# Substitutions in a Nanobody Against a Phosphopantetheine-Binding Protein

The target is a phosphopantetheine-binding protein from Streptomyces, possibly a single domain of it, and the binder is a nanobody.

Target sequence: MTDQQSSHNADGLYGRLIRLLGRRYHLETAQLTPDATFADLGLDSLAVEELLFIMPDVFGITTDEIPERGMTLGQLADWLRERGARS

Starting nanobody: QVQLQESGGGLVQPGGSLRLSCAASGFTSDIRYVGWFRQAPGKEREFVAASLVARGLTNYADSVKGRFTISTDNAKNTVYLQMNSLNSGDTAVYYCAAKGGGLRRLFSPSEWDYWGQGTQVTVSS

Structure prediction before any mutation:
């Protein structure tokens, strides 16, 4: 049972996020740390824009706001969770 | 100067389909996004669909997901909106739109730089 009532919900959502990134961009799990930015992962500007464009839809959130491009992966997971994304 | 012209609107029965086209010309600027908005009488213009052109990625308003499809033919500078399973809530003037860079709010009409004149879609009562 996922613990949906603790701050560790970001861990489940974070897990989904890094699996998406790893599959989509062929990145190793060791690269996908909470402190990494898209630049740290070697993603070009179009790839970053692509990802930031679709993330609200991919994670089932209802927002027109595009996430900030400078977020770390940890911050992005928090941003998604604050907007109702499910782990 | 970018110019956009919609076509393909008309009268359709509930459950029916229409395909809208948007002919684009004057793409001398760096257009990154194309999209469709609609406006029903007495309502504000609302987002329908958008595409990030270089990757063909799409986003849809919740009310049209699964029923509408945005696509592009870059060789012909044309944007399409395939509308299926139409209902009375889809009756509106449909507008094609385009944006260069710097989009922050996908659903906000004020963020989009270029607009067509619109084409009427009427789902019969």
């Amino acid at each position: 049972m996922t613990d949906q009532q603790s701050s560790h919900n970001a861990d489940g959502l974070y897990g989904r996020l890094i699996r998406l990134l790893g599959r989509r961009y062929h990145l190793e799990t060791a690269q996908l740390t909470p402190d990494a930015t898209f630049a740290d992962l070697g993603l070009d500007s179009l790839a970053v824009e692509e990802l930031l464009f679709i993330m609200p839809d991919v994670f089932g959130i209802t927002t027109d706001e595009i996430p900030e491009r400078g977020m770390t992966l940890g911050q992005l997971a928090d941003w998604l969770r604050e907007r109702g994304a499910r782990s | 100067q970018v110019q956009l012209q919609e076509s393909g609107g008309g009268l359709v029965q509930p459950g029916g389909s229409l395909r809208l086209s948007c002919a684009a010309s004057g793409f001398t600027s760096d257009i990154r996004y194309v999209g469709w908005f609609r406006q029903a009488p007495g309502k504000e213009r609302e987002f329908v669909a958008a595409s990030l052109v270089a990757r063909g990625l799409t986003n849809y308003a919740d009310s049209v997901k699964g029923r509408f499809t945005i696509s592009t033919d870059n060789a012909k500078n044309t944007v399409y909106l395939q509308m299926n399973s139409l209902n009375s809530g889809d009756t509106a003037v449909y507008y094609c739109a385009a944006k260069g860079g710097g989009l922050r709010r996908l659903f906000s009409p004020s963020e989009w730089d270029y607009w067509g004149q619109g084409t009427q879609v009427t789902v019969s009562s």

Every structure and every effect on binding described here was computed, presumably a reasonable guess by a structure prediction model, and none was measured. Residues are numbered sequentially along each chain shown.

## 1. Ser51Thr and Leu57Glu

This variant carried two CDR2 substitutions, Ser51Thr and Leu57Glu, and its predicted affinity was lower than the starting design's. In that design, the first baseline, binder Leu57 lay against target Glu50, Phe53 and Ile54, while Ser51 made only slight contact with Phe53. Neither new side chain could be placed reliably. Glu57 probably suited the site poorly, since it put a negative charge near target Glu50 in place of a greasy side chain, but the pair was not separated. The baseline stayed as it was.

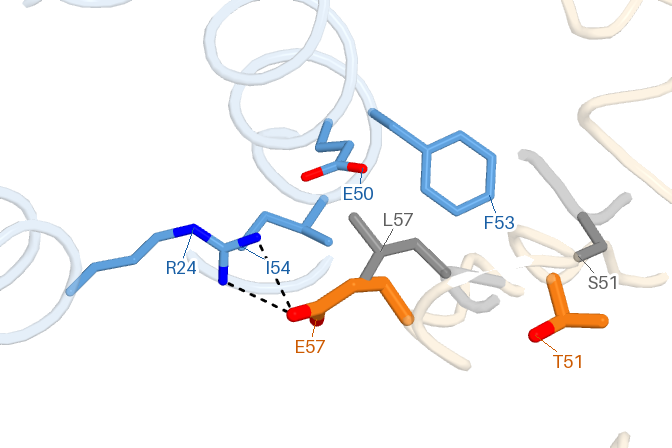
Ser51Thr and Leu57Glu, with the old side chains in gray, the new ones in orange and target residues Arg24, Glu50, Phe53 and Ile54 in blue. Throughout, dashed lines are the polar contacts of just the one model drawn; the description keeps to bonds found in a majority of the models.

## 2. Arg104Glu

Arg104Glu, in CDR3, was predicted to be very harmful. Before the change, the backbone of binder residue 104 was hydrogen-bonded to the backbone of target Ile66, and the arginine side chain had no listed contact of its own. The model gave no dependable position for Glu104. Target Asp64 and Glu65 lie next to Ile66 in sequence, so a likely reason is that a negative side chain was unwelcome beside this acidic stretch. The baseline was kept.

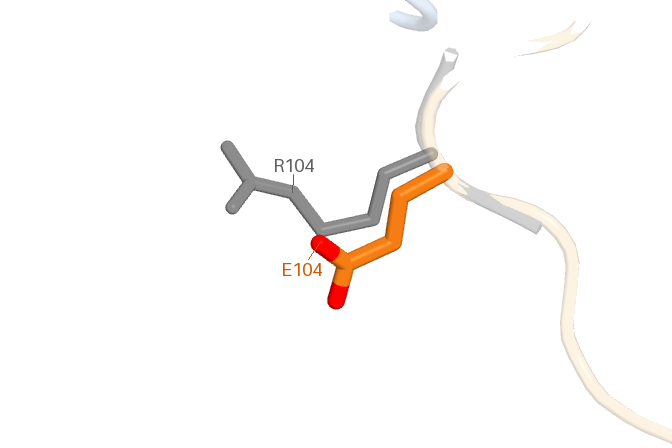
Arg104Glu laid onto the earlier design's pose, where no target residue is close enough to be drawn.

## 3. Thr58Asn

With Thr58Asn, in CDR2, predicted binding was essentially unchanged. Binder Thr58 had only grazed target Phe53, and Asn58 did much the same, adding an equally slight contact with target Asp57. One small polar side chain had replaced another at the margin of the interface, which probably explains the neutral result. The variant was not carried forward.

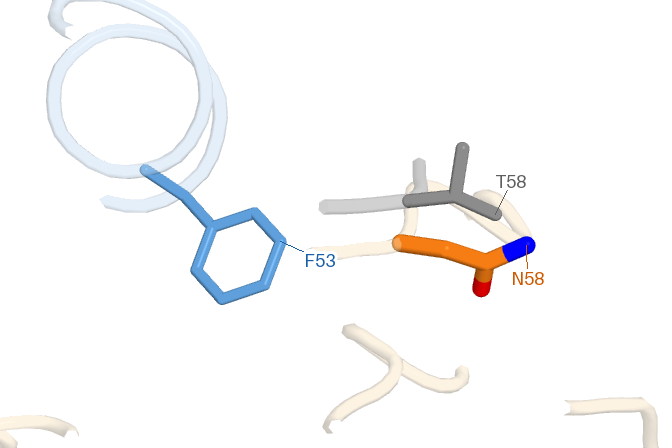
Thr58Asn beside target residue Phe53.

## 4. Arg55Tyr and Leu57Tyr

Arg55Tyr and Leu57Tyr, both in CDR2, were made together, and the variant came out behind the baseline in the prediction. Binder Arg55 had touched target Leu46 and Glu50 and formed a salt bridge with Glu50; Tyr55 kept only the contact with Leu46. Tyr57, by contrast, still touched Glu50, Phe53 and Ile54 and gained a hydrogen bond to target Arg24. Binder Phe107 also picked up a contact with target Thr62. The lost charge pair at Glu50 may have outweighed these gains, though the two substitutions were not tested apart. The baseline did not change.

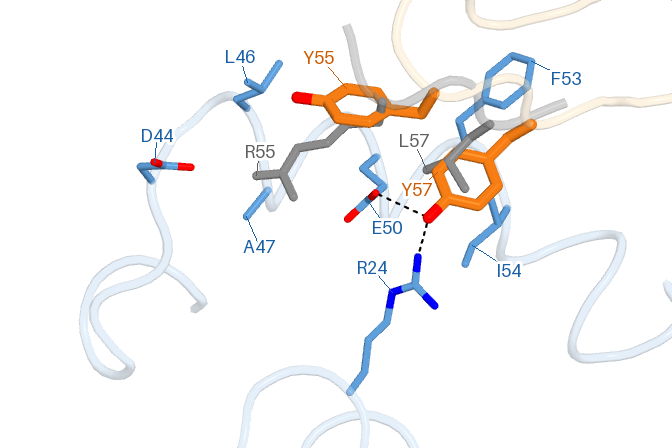
Arg55Tyr and Leu57Tyr among target residues Arg24, Leu46, Glu50, Phe53 and Ile54.

## 5. Lys99Arg and Arg104Phe

Lys99Arg and Arg104Phe, both in CDR3, gave a variant with higher predicted affinity, and it became the new baseline. Residue 99 had no steady contact with the target before or after. At 104, the backbone hydrogen bond to target Ile66 was no longer seen, and Phe104 only brushed that residue. Elsewhere, binder Arg32 gained a salt bridge with target Glu50, Ala50 met Phe53 and Leu103 met Glu49, while the backbone pairing between binder Leu106 and target Asp64 was lost. These mixed changes do not show which substitution helped, or why.

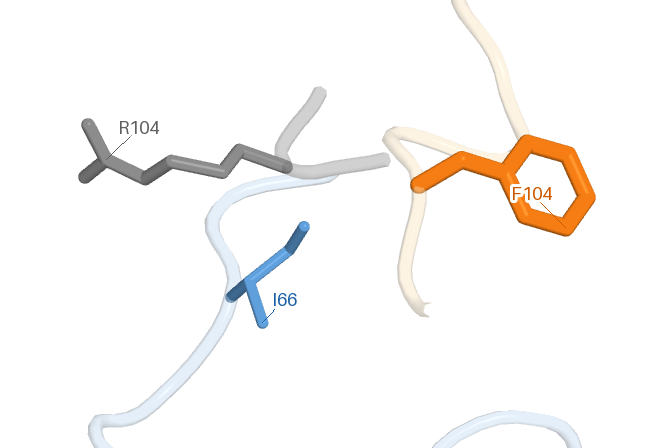
Arg104Phe beside target residue Ile66.

## 6. Tyr33Ala

Tyr33Ala, in CDR1, was predicted to be harmful. Binder Tyr33 had been hydrogen-bonded to target Glu49 and had rested against both Glu49 and Phe53. Alanine kept no steady contact with the target, and the salt bridge between binder Arg32 and target Glu50 disappeared as well. Alanine is probably too small, and lacks the polar group, to replace what tyrosine offered here. Tyr33 therefore remained in the baseline.

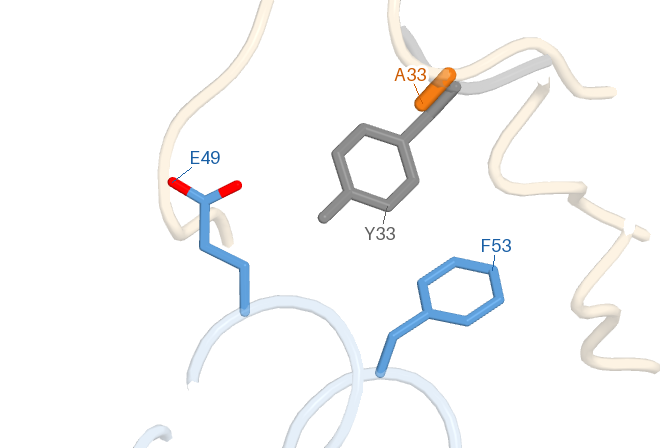
Tyr33Ala beside target residues Glu49 and Phe53.

## 7. Phe107His

Phe107His, in CDR3, left predicted binding about where it was. Binder Phe107 had touched target Thr62, Thr63 and Asp64. His107 kept only Asp64, but its backbone now formed a hydrogen bond to that residue. The salt bridge between binder Arg32 and target Glu50 was also lost. Gains and losses may have roughly cancelled. The baseline kept its phenylalanine.

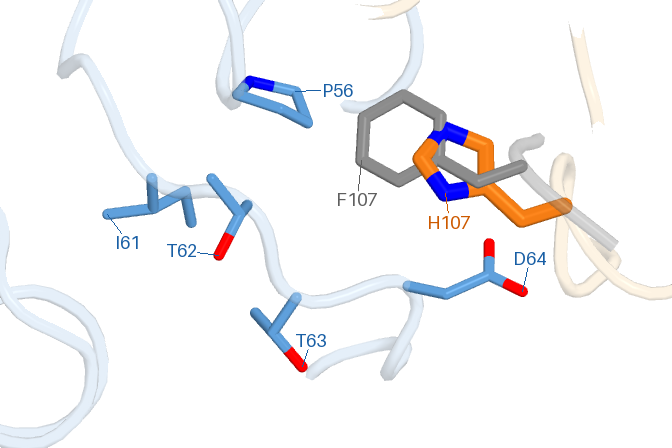
Phe107His near target residues Pro56, Ile61, Thr62, Thr63 and Asp64.

## 8. Val53Ile

Val53Ile, in CDR2, was predicted to be harmless, with no real gain or loss. Neither side chain made steady contact with the target. The substitution also exchanged one greasy side chain for a slightly larger one, so a neutral result is unsurprising. The baseline carried on with Val53.

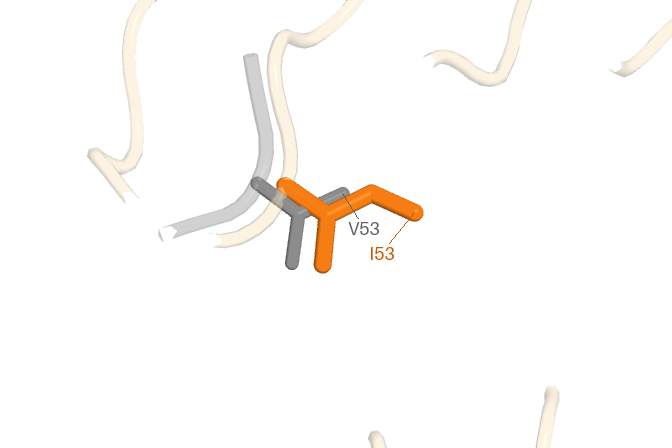
Val53Ile, with no target residue close enough to be drawn.

## 9. Leu103Pro

Leu103Pro, in CDR3, came out ahead in the prediction and became the new baseline. The binder's pose shifted. Leu103 had touched target Glu49, Leu52, Ile66 and Arg69, whereas Pro103 lay against target Pro67 and Glu68. Binder Arg32 lost its salt bridge with Glu50 but gained a hydrogen bond to target Ser45, and it now sat near the like-charged Arg69. Two contacts with target Phe53, from binder Ala50 and Asn59, were also lost. Contacts were exchanged more than added, so they do not fully explain the improvement.

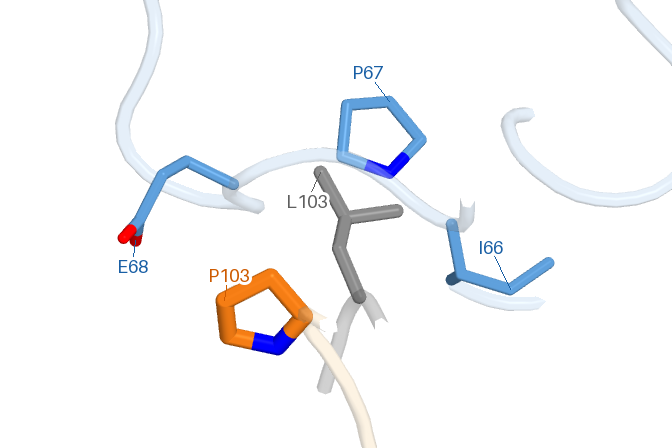
Leu103Pro, with the old binder laid onto the new pose, beside target residues Ile66, Pro67 and Glu68.

## 10. Leu57Glu and Gly102Arg

Leu57Glu in CDR2 and Gly102Arg in CDR3 were combined, and predicted binding was greatly reduced. Binder Leu57 still touched target Glu50, Phe53 and Ile54, and the backbone of Gly102 was hydrogen-bonded to target Glu49 and Arg69. Neither replacement could be placed with confidence. Arg102 brought a large side chain to a spot that had held none, which may have disturbed those backbone bonds, while Glu57 again brought negative charge near Glu50. The shares of the two cannot be separated. The baseline was retained.

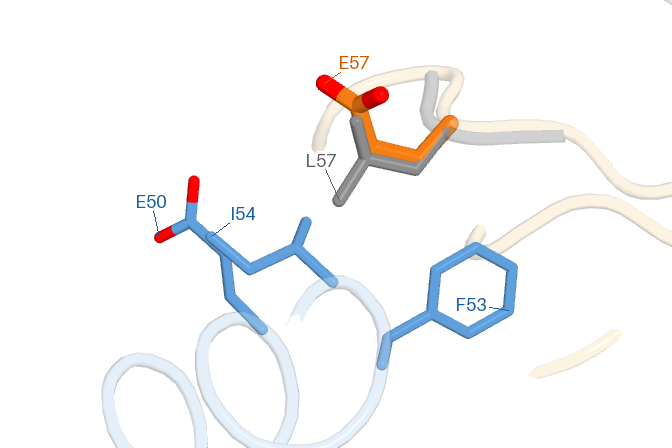
Leu57Glu laid onto the earlier design's pose, beside target residues Glu50, Phe53 and Ile54.

## 11. Ile31Leu and Phe104Gly

The next variant paired Ile31Leu in CDR1 with Phe104Gly in CDR3, and its predicted affinity was far lower. Residue 31 had no steady contact with the target in either form. Binder Phe104 had settled against target Ile66, with its backbone hydrogen-bonded to the backbone of that residue. Gly104 kept only faint contact with Asp64 and Ile66, and binder Arg32 lost its contact with Ser45. Removing the large aromatic side chain is the likelier cause, though the pair was not split. The baseline stood.

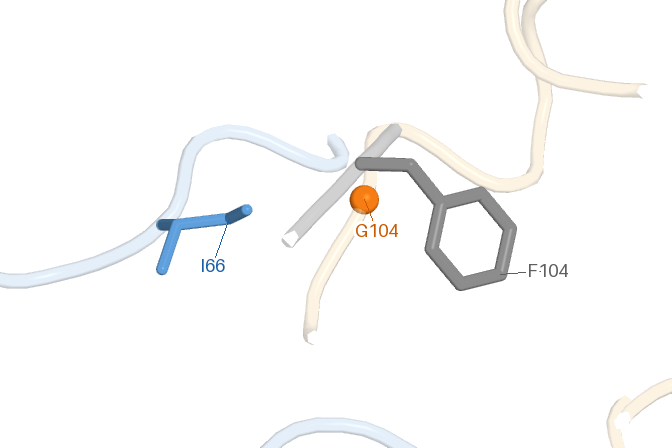
Phe104Gly, with the old binder laid onto the new pose, beside target residue Ile66.

## 12. Gly102Asn and Phe104Met

Gly102Asn and Phe104Met, both in CDR3, were together predicted to be very harmful. They replaced the glycine whose backbone bonded to target Glu49 and Arg69 and the phenylalanine that lay against Ile66. The model could not settle either new side chain. Asn102 added bulk where there had been none, and Met104 was greasy but not aromatic; either could have contributed. Neither was carried forward.

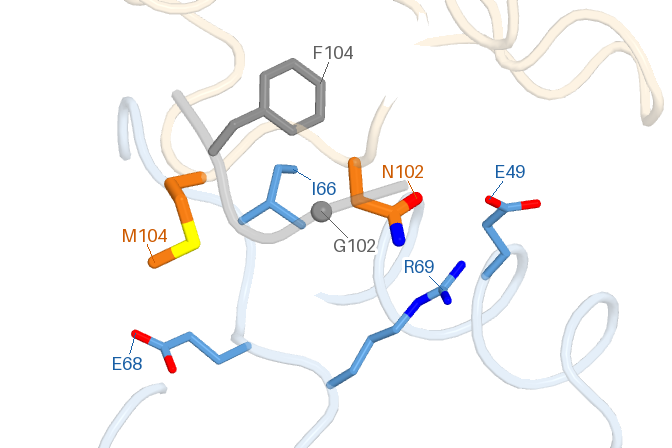
Gly102Asn and Phe104Met near target residues Glu49, Ile66, Glu68 and Arg69.

## 13. Phe104Glu

Phe104Glu, tested alone, fell far behind the baseline in the prediction. Phe104 had combined side-chain contact with target Ile66 and a backbone hydrogen bond to it, and no trustworthy position was found for Glu104. As with Arg104Glu, a negative charge close to target Asp64 and Glu65 is a plausible cause, here with the loss of a greasy contact as well. Phe104 stayed in the baseline.

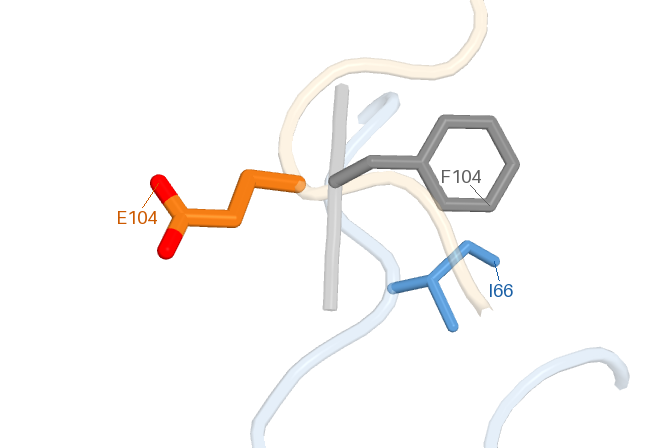
Phe104Glu laid onto the earlier design's pose, beside target residue Ile66.

## 14. Phe107His

Phe107His was tried again, now alongside Pro103, and this time predicted binding was improved. The variant became the new baseline. Residue 107 itself made the same contacts before and after: it touched target Asp64, and its backbone was hydrogen-bonded to that residue. The one listed gain lay elsewhere, where the side chain of binder Arg32 formed a hydrogen bond to the backbone of target Ser45. A polar histidine may suit the acidic Asp64 better than phenylalanine did, but the contacts alone do not establish this.

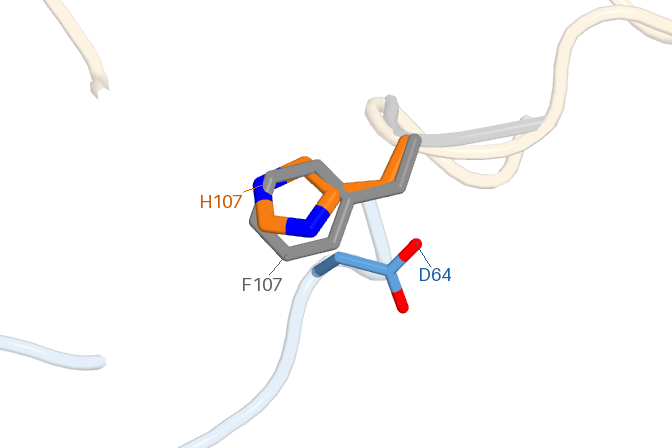
Phe107His beside target residue Asp64.

## 15. Gly101Leu and Gly102Lys

Gly101Leu and Gly102Lys, neighbors in CDR3, produced a variant with much lower predicted affinity. Binder Gly101 had lightly touched target Glu49 and Arg69, and the backbone of Gly102 was hydrogen-bonded to Glu49. Neither new side chain found a reliable position. Two bulky side chains had replaced two glycines close to the target, so crowding is a reasonable inference, but the variant does not show which mattered more. The baseline kept both glycines.

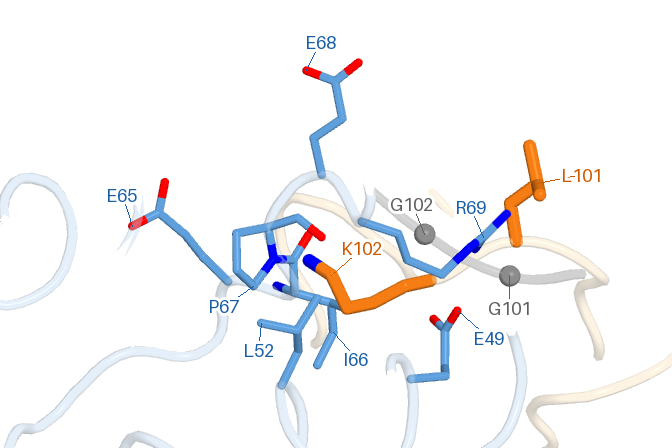
Gly101Leu and Gly102Lys laid onto the earlier design's pose, near target residues Glu49, Ile66, Pro67, Glu68 and Arg69.

## 16. Phe104Ile

Phe104Ile, a single substitution in CDR3, was predicted to be very harmful. Ile104 had only a faint contact with target Ile66, and the backbone pairing there was gone. Binder Arg32 lost its contacts with Ser45. Some contacts appeared, including a salt bridge between binder Lys65 and target Asp57, but they did not compensate. Isoleucine is greasy too, so greasiness alone was apparently not enough; the size and aromatic character of phenylalanine probably mattered. The baseline was unchanged.

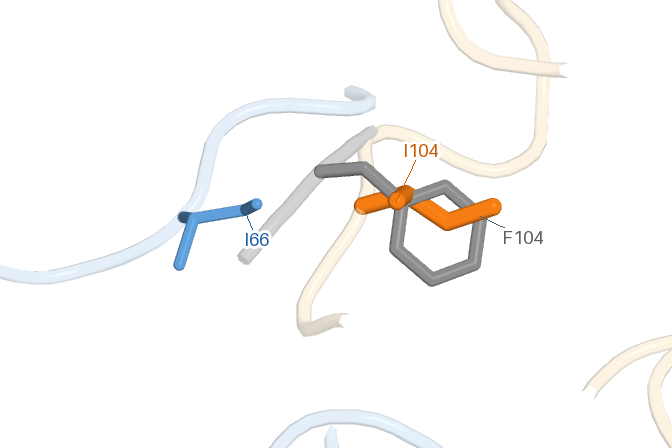
Phe104Ile, with the old binder laid onto the new pose, beside target residue Ile66.

## 17. Ser108Tyr

Ser108Tyr, in CDR3, left predicted binding greatly reduced. Binder Ser108 had made only slight contact with target Asp64, and Tyr108 could not be placed dependably. The much larger side chain may simply have lacked room. Ser108 was kept.

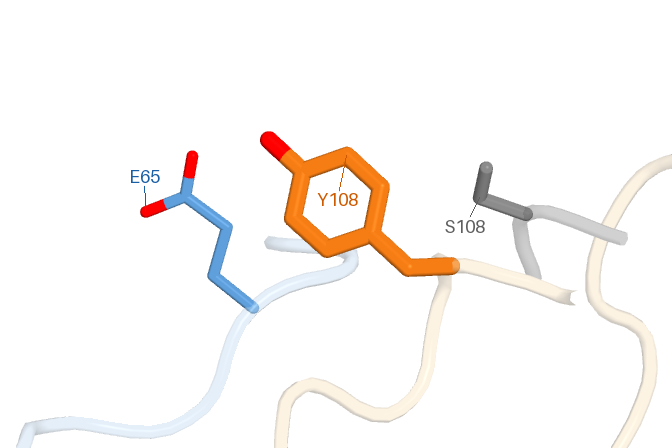
Ser108Tyr near target residue Glu65.

## The final design

The best design overall was the baseline set by the second Phe107His variant. It differs from the start by Lys99Arg, Leu103Pro, Arg104Phe and Phe107His, and its predicted affinity is far higher.

Final nanobody: QVQLQESGGGLVQPGGSLRLSCAASGFTSDIRYVGWFRQAPGKEREFVAASLVARGLTNYADSVKGRFTISTDNAKNTVYLQMNSLNSGDTAVYYCAARGGGPFRLHSPSEWDYWGQGTQVTVSS

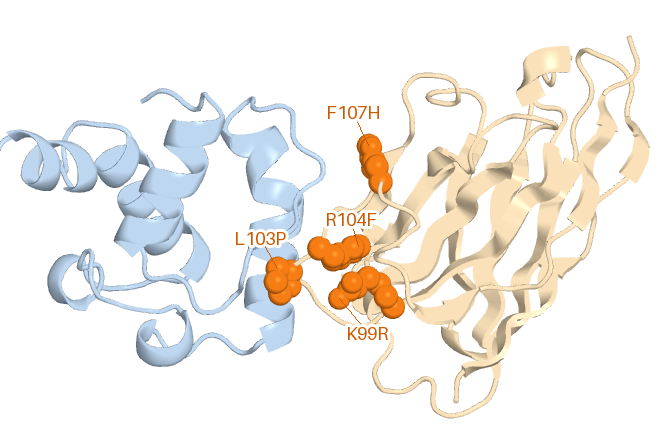
The whole final complex, with the target in pale blue, the binder in pale orange and the side chains that differ from the start as orange spheres.

## What this target wants from a binder

The predictions favor a binder that answers the target's acidic and greasy helix surface with matching chemistry. In CDR1, Tyr33 should stay, to bond with Glu49 and cover Phe53; Arg32 beside it reaches Ser45 and Glu49. In CDR2, a greasy residue at 57 suits Phe53 and Ile54, and a positive one at 55 suits Glu50. Support for both is tentative, because their replacements were tested only in pairs. Positions 53 and 58 tolerated the similar side chains tried.

CDR3 appears most sensitive. Position 104 favors phenylalanine against Ile66: glutamate and isoleucine each failed alone in the predictions, and glycine and methionine failed in pairs. Proline was favored over leucine at 103, and histidine at 107 was neutral in one baseline and better in a later one. Arginine at 99 came only with Phe104, so its own value is unknown.

The predictions advise against negative charge at 104, and probably at 57, and against a bulky side chain at 108. They also favor leaving Gly102 alone, since every variant that replaced it fared much worse, though always with a second substitution present.